The target is a bacterial protein annotated as a periplasmic or secreted lipoprotein.

Target sequence: MKPISGKELSRAVERRGWELLRVAGSHHIYGKQGSVVRLSIPIHGNTPLKTGLLRHLMKMAEVGEDEI

Starting nanobody (VHH), numbered sequentially along the chain: EVQLVESGGGLVQPGGSLRLSCAASGFTFSDYLMSWVRQAPGKGLEWVATILADGSRAYYVDSVKGRFTISRDNAKKSLYLQMNSLRAEDTAVYYCAREADAGILWSGLEAIAHRGQGTLVTVSS

All structures and binding effects described here are computed predictions, not experimental measurements.

## Trial 1: L105->Y

What does L105->Y do in the nanobody's CDR3 loop?

Result: Predicted stability is essentially unchanged. Leucine rests against the target's L53 and H56, while tyrosine keeps only H56. The ring brings no evident advantage in this setting, and the starting design remains the running best.

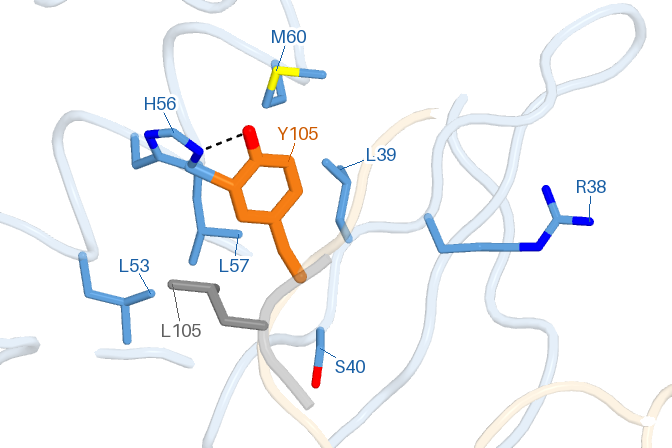
L105->Y near target L53 and H56, with the old side chain in gray, the new one in orange and target residues in blue. The close-ups each come from a single predicted structure, whose polar contacts are dashed; a bond that most other predictions lack is treated as absent in the text.

## Trial 2: A102->D

Does adding a negative charge to CDR3 with A102->D matter?

Result: The calculation has no real preference. Neither side chain makes lasting contact with the target, so the charge appears to have no partner. The binder's A58 gains a backbone hydrogen bond to target Q33, but the substitution is not kept.

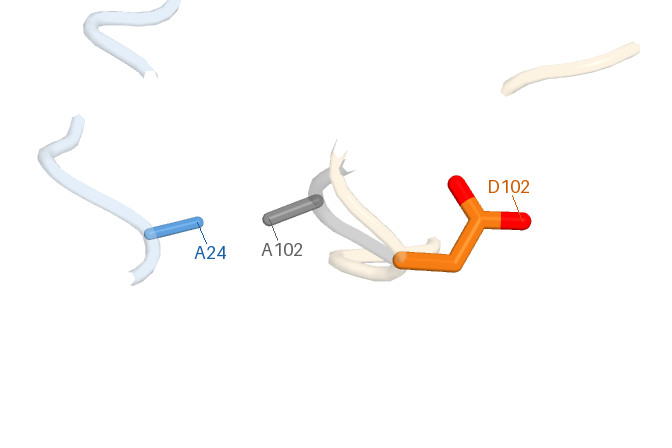
A102->D, with target A24.

## Trial 3: W106->F

How does a smaller aromatic ring, W106->F, fare in CDR3?

Result: There is no clear predicted gain or loss. Tryptophan lies against target R38, whereas phenylalanine meets S40 and M60, and the binder's R57 loses its hydrogen bond to the backbone of target L20. The changes seem to balance, and W106 stays.

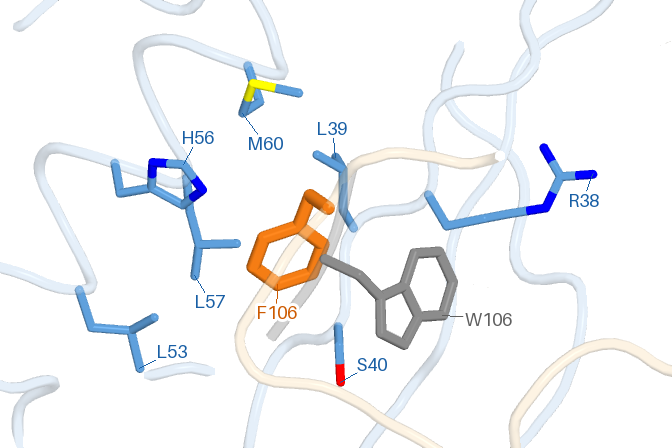
W106->F among target residues including R38, S40 and M60.

## Trial 4: G108->A

What follows from adding a methyl group to CDR3 with G108->A?

Result: The substitution is predicted to stabilize the complex and enters the running best. Glycine only grazes target V36 and V37, while alanine forms a backbone-to-backbone hydrogen bond with V36. Alanine is less flexible, so it may hold the loop in a shape suited to that pairing.

Elsewhere, the backbones of binder A58 and A100 gain hydrogen bonds to target Q33 and R22, respectively, and binder W106 reaches target H56. The binder's W47, R57 and K65 give up their respective contacts with target G34, L20 and Q33.

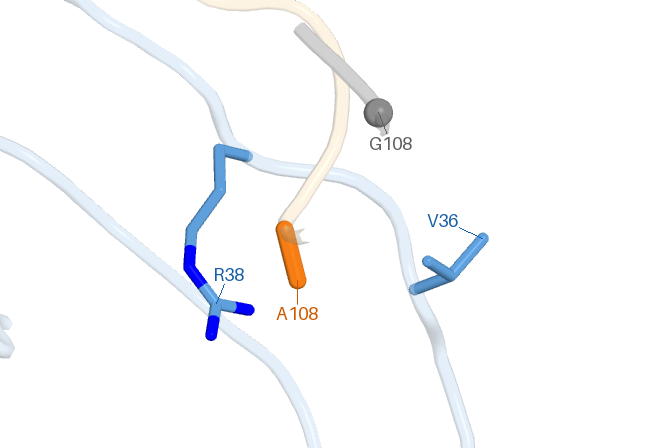
G108->A beside target V36 and R38, with the old binder laid onto the new pose.

## Trial 5: L33->F + E99->R

What happens when L33->F + E99->R alters CDR1 and CDR3 together?

Result: The predicted loss is large, and both are dropped. In the running best, L33 sits against target L21 and R22, and E99 forms a salt bridge with R22. The variant cannot be placed reliably on the target. Arginine could repel R22 and phenylalanine could crowd its neighbors, but their effects cannot be separated.

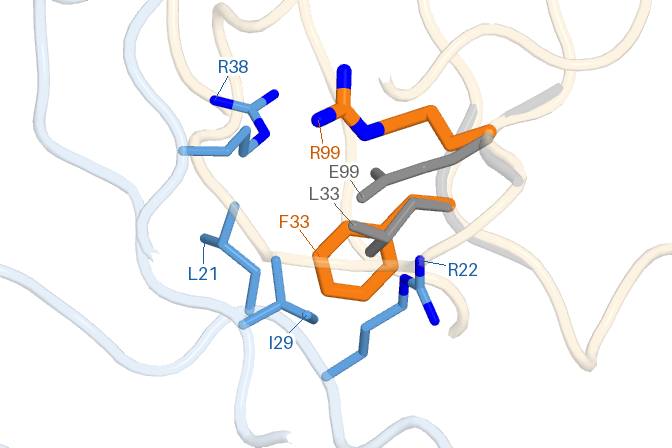
L33->F + E99->R laid onto the earlier design's pose, with target L21, R22, I29 and R38.

## Trial 6: L33->Q

How does a polar side chain in CDR1, L33->Q, compare?

Result: It is strongly disfavored by the calculation. Leucine's packing against target L21 and R22 gives way to an uncertain binding arrangement. Glutamine's amide is probably a poor match for the nonpolar surface of L21 and the carbon stem of R22. L33 stays.

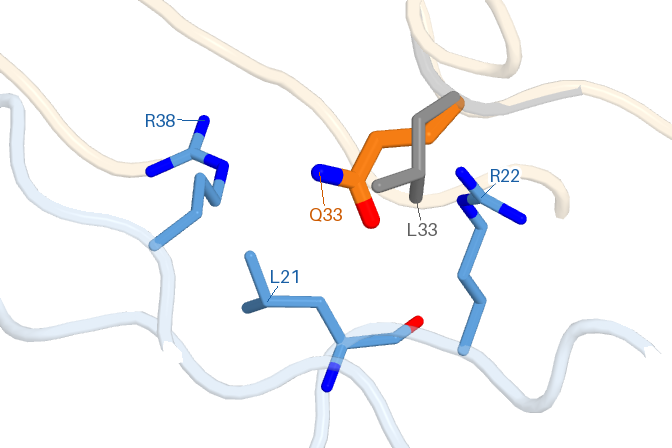
L33->Q laid onto the earlier design's pose, with target L21, R22 and R38.

## Trial 7: L52->I

Does moving a side-chain branch in CDR2 with L52->I make a difference?

Result: The predicted effect is neutral, so L52 remains. Both isomers touch target L21, consistent with their similar size and hydrophobicity. Nearby contacts shuffle without net benefit: for example, the binder's backbone bond to target R22 passes from A100 to D31.

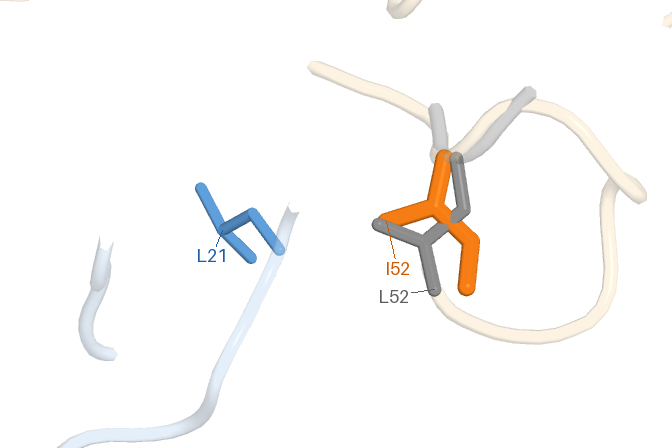
L52->I beside target L21.

## Trial 8: S107->Y

What does a large ring do in place of a CDR3 serine, S107->Y?

Result: It is predicted to destabilize the complex severely. Serine nestles against target V36, while tyrosine lies against R38 and pairs with its backbone. Meanwhile, binder W106 and A108 lose their backbone bonds to target R38 and V36. The ring seems to push the loop out of register, and S107 is retained.

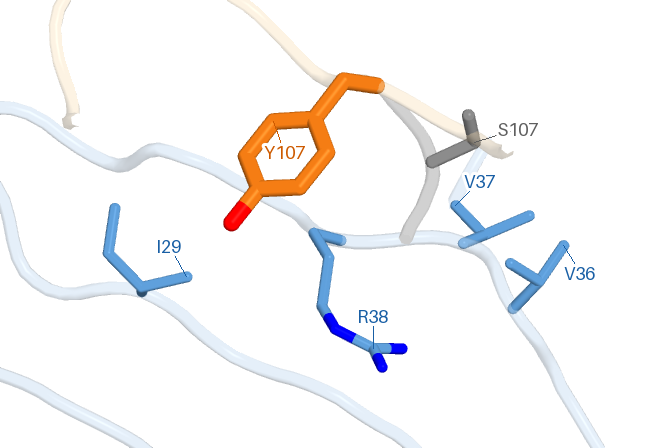
S107->Y with target I29, V36, V37 and R38.

## Trial 9: A58->I

How does CDR2 respond to the branched side chain of A58->I?

Result: The calculation shows a large loss, so A58 stays. Both residues make a backbone hydrogen bond to target Q33, and binder Y59 even gains a contact with target K32. The contacts do not explain this outcome.

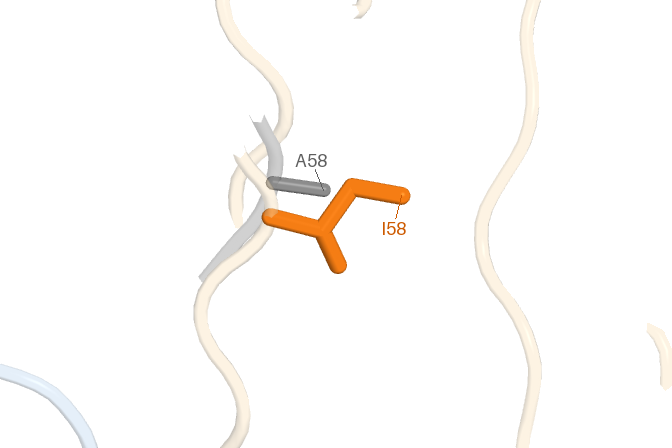
A58->I, with no target residue close enough to be drawn.

## Trial 10: G103->L

What comes of giving a CDR3 glycine a hydrophobic side chain, G103->L?

Result: Predicted stability stays about level. Glycine only brushes target S40, whereas leucine bonds to it through the backbone and leans on A24 and H27. Added contact need not mean added stability, and the running best keeps G103.

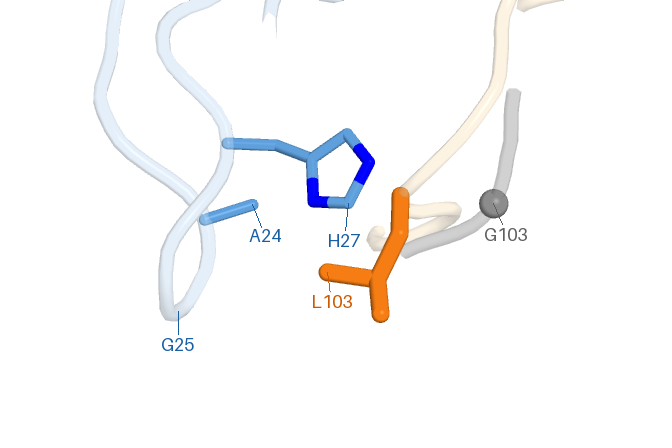
G103->L near target A24, G25 and H27.

## Trial 11: Y59->D

What is the effect of swapping a CDR2 ring for an acid, Y59->D?

Result: A steep predicted loss follows. Tyrosine hydrogen-bonds to target E19 and lies across E19, L21 and Q33, while the aspartate variant has no dependable bound structure. Aspartate would cover less of that surface and might also repel E19. Y59 stays.

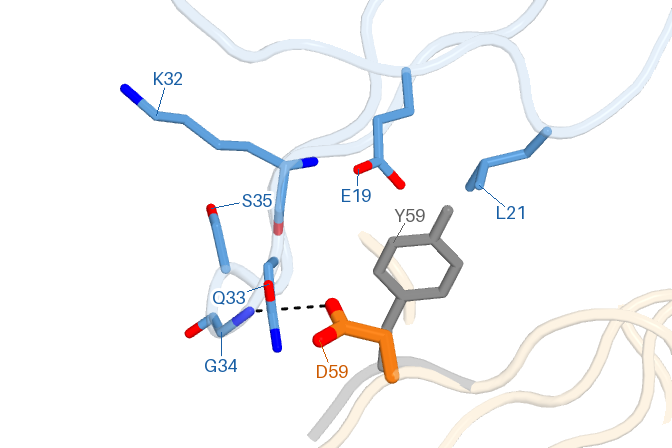
Y59->D with target residues including E19, L21 and Q33.

## Trial 12: L105->Y

How does L105->Y fare now that CDR3 carries A108?

Result: This time it is favored by the calculation and joins the running best. With A108 present, L105 no longer rests on target L53 and H56 and only skims R22, R38 and S40. Tyrosine settles against target I29 and R38, plausibly because its longer, flat side chain spans a gap that leucine leaves. The contrast with trial 1 shows how a substitution's value can depend on the rest of its loop.

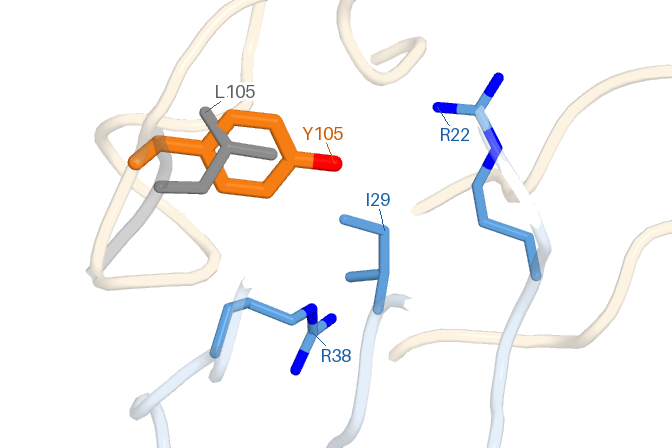
L105->Y with target R22, I29 and R38.

## Trial 13: Y59->A

What if the CDR2 tyrosine is trimmed to a methyl group, Y59->A?

Result: The complex is predicted to be far less stable. Alanine loses the hydrogen bond to target E19 and the packing on E19 and L21, and scarcely reaches Q33. No charge is introduced here, which suggests that losing tyrosine itself also matters in trial 11. The running best is unchanged.

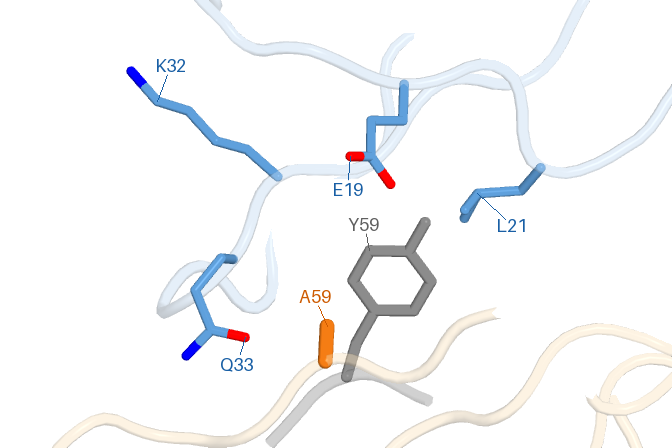
Y59->A with target E19, L21, K32 and Q33.

## Trial 14: T50->R + Y59->L

How does the CDR2 pair T50->R + Y59->L perform?

Result: The calculation heavily disfavors it, and neither substitution is kept. Binder T50 and Y59 normally hydrogen-bond to target R38 and E19, but the variant's placement is too uncertain to assign contacts. Arginine may repel R38, and leucine lacks tyrosine's ring and hydroxyl. Losing Y59 could be enough by itself, so the cost of T50->R is unknown.

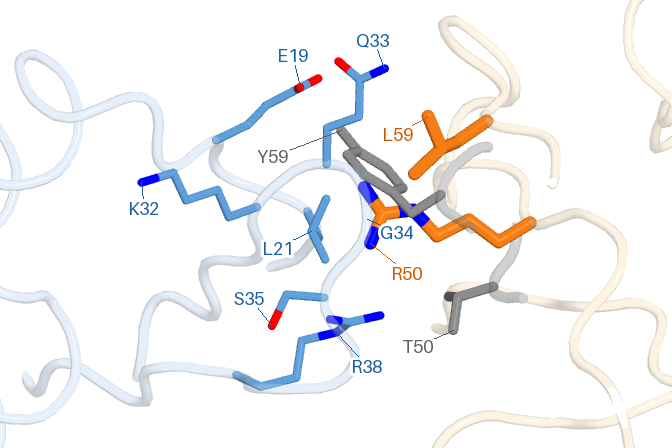
T50->R + Y59->L with target residues including E19, L21, Q33 and R38.

## Trial 15: A100->S + W106->E

What does making CDR3 more polar with A100->S + W106->E do?

Result: The pair brings a predicted gain and is carried into the running best. Serine keeps alanine's backbone bond to target R22. Glutamate keeps tryptophan's backbone pairing with target R38 and its packing on H56 and M60, gives up L53 and L57, and adds a hydrogen bond to H56.

The backbones of binder A102 and G103 also gain bonds to target R22 and S40, respectively, and binder Y105 now lies against R22. The whole loop may be seated better, though neither substitution can take the credit alone.

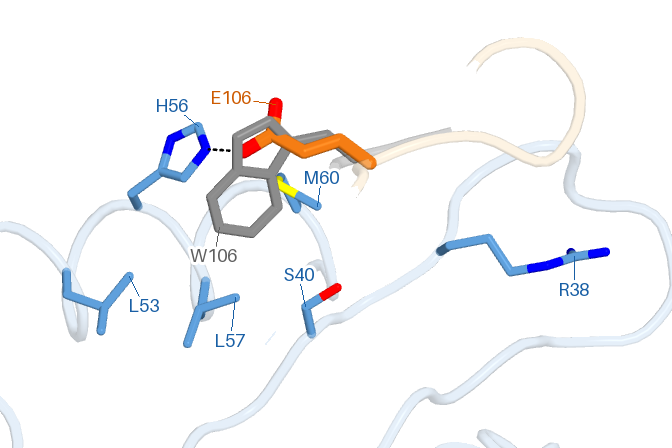
W106->E with target residues including R38, H56 and M60.

## Trial 16: L52->W

What happens with a larger hydrophobic residue in CDR2, L52->W?

Result: It is predicted to destabilize the complex greatly, so L52 stays. Leucine fits against target L21, whereas tryptophan yields no trustworthy binding geometry. Since isoleucine is tolerated here, excess bulk is the likely cause.

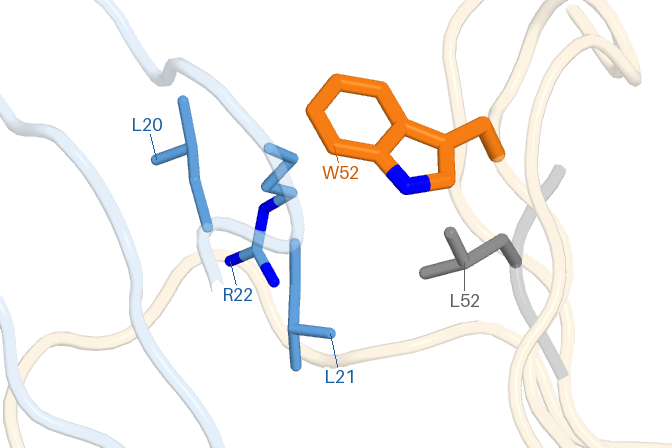
L52->W near target L20, L21 and R22.

## Trial 17: A108->G

With the rest of CDR3 as it now stands, what does the reversal A108->G do?

Result: The predicted loss is large, and A108 is retained. Alanine's backbone bond to target V36 disappears, and glycine holds no persistent contact. Binder S100, A102 and G103 also lose their backbone bonds to the target. New contacts, including a salt bridge from binder D101 to target R22, apparently fail to compensate, supporting the idea that alanine organizes the loop.

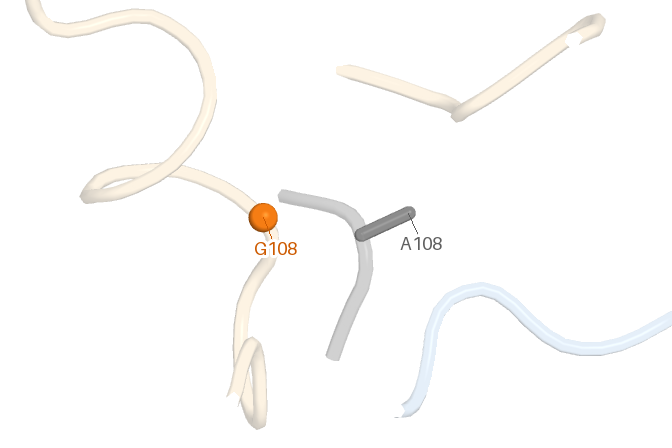
A108->G, with the old binder laid onto the new pose and no target residue close enough to be drawn.

## The overall best

The best design carries A100->S + L105->Y + W106->E + G108->A. It is strongly favored over the start by the calculation, and its interface is predicted with confidence.

Final sequence: EVQLVESGGGLVQPGGSLRLSCAASGFTFSDYLMSWVRQAPGKGLEWVATILADGSRAYYVDSVKGRFTISRDNAKKSLYLQMNSLRAEDTAVYYCARESDAGIYESALEAIAHRGQGTLVTVSS

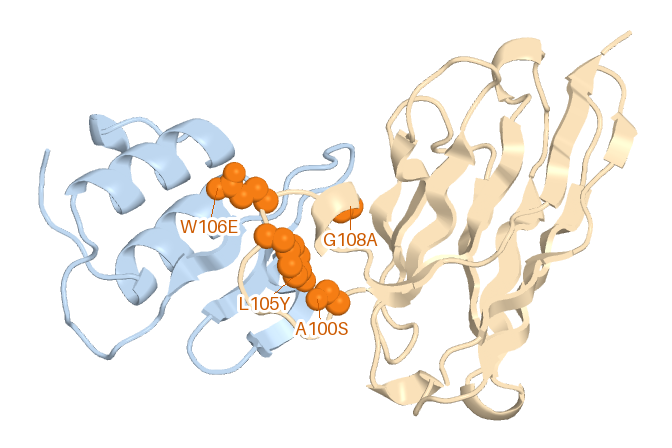
The whole final complex, with the target in pale blue, the binder in pale orange and side chains that differ from the start as orange spheres.

## What this target wants from a binder

The predictions favor a CDR3 whose backbone pairs with target V36 and R38, supported by alanine at binder position 108 and a small serine at 107. In that setting they prefer Y105 against target R22, I29 and R38, and the combination of S100 with E106, which reaches the helical H56 and M60 of the target. Binder E99 supplies an opposite charge for target R22.

In CDR1 and CDR2, they favor medium-sized aliphatic side chains around target L21: leucine at binder position 33, and leucine or isoleucine at 52. Binder Y59 covers the same patch and hydrogen-bonds to target E19. The modelled interface also pairs binder R57 with target E19 and binder T50 with target R38, though neither is tested alone.

The changes to avoid in the binder, by these predictions, are glycine at 108, a polar glutamine at 33, removal of Y59, and bulky replacements at 52, 58 or 107. Arginine facing the target's R22 or R38 is also suspect, but that evidence comes only from paired substitutions.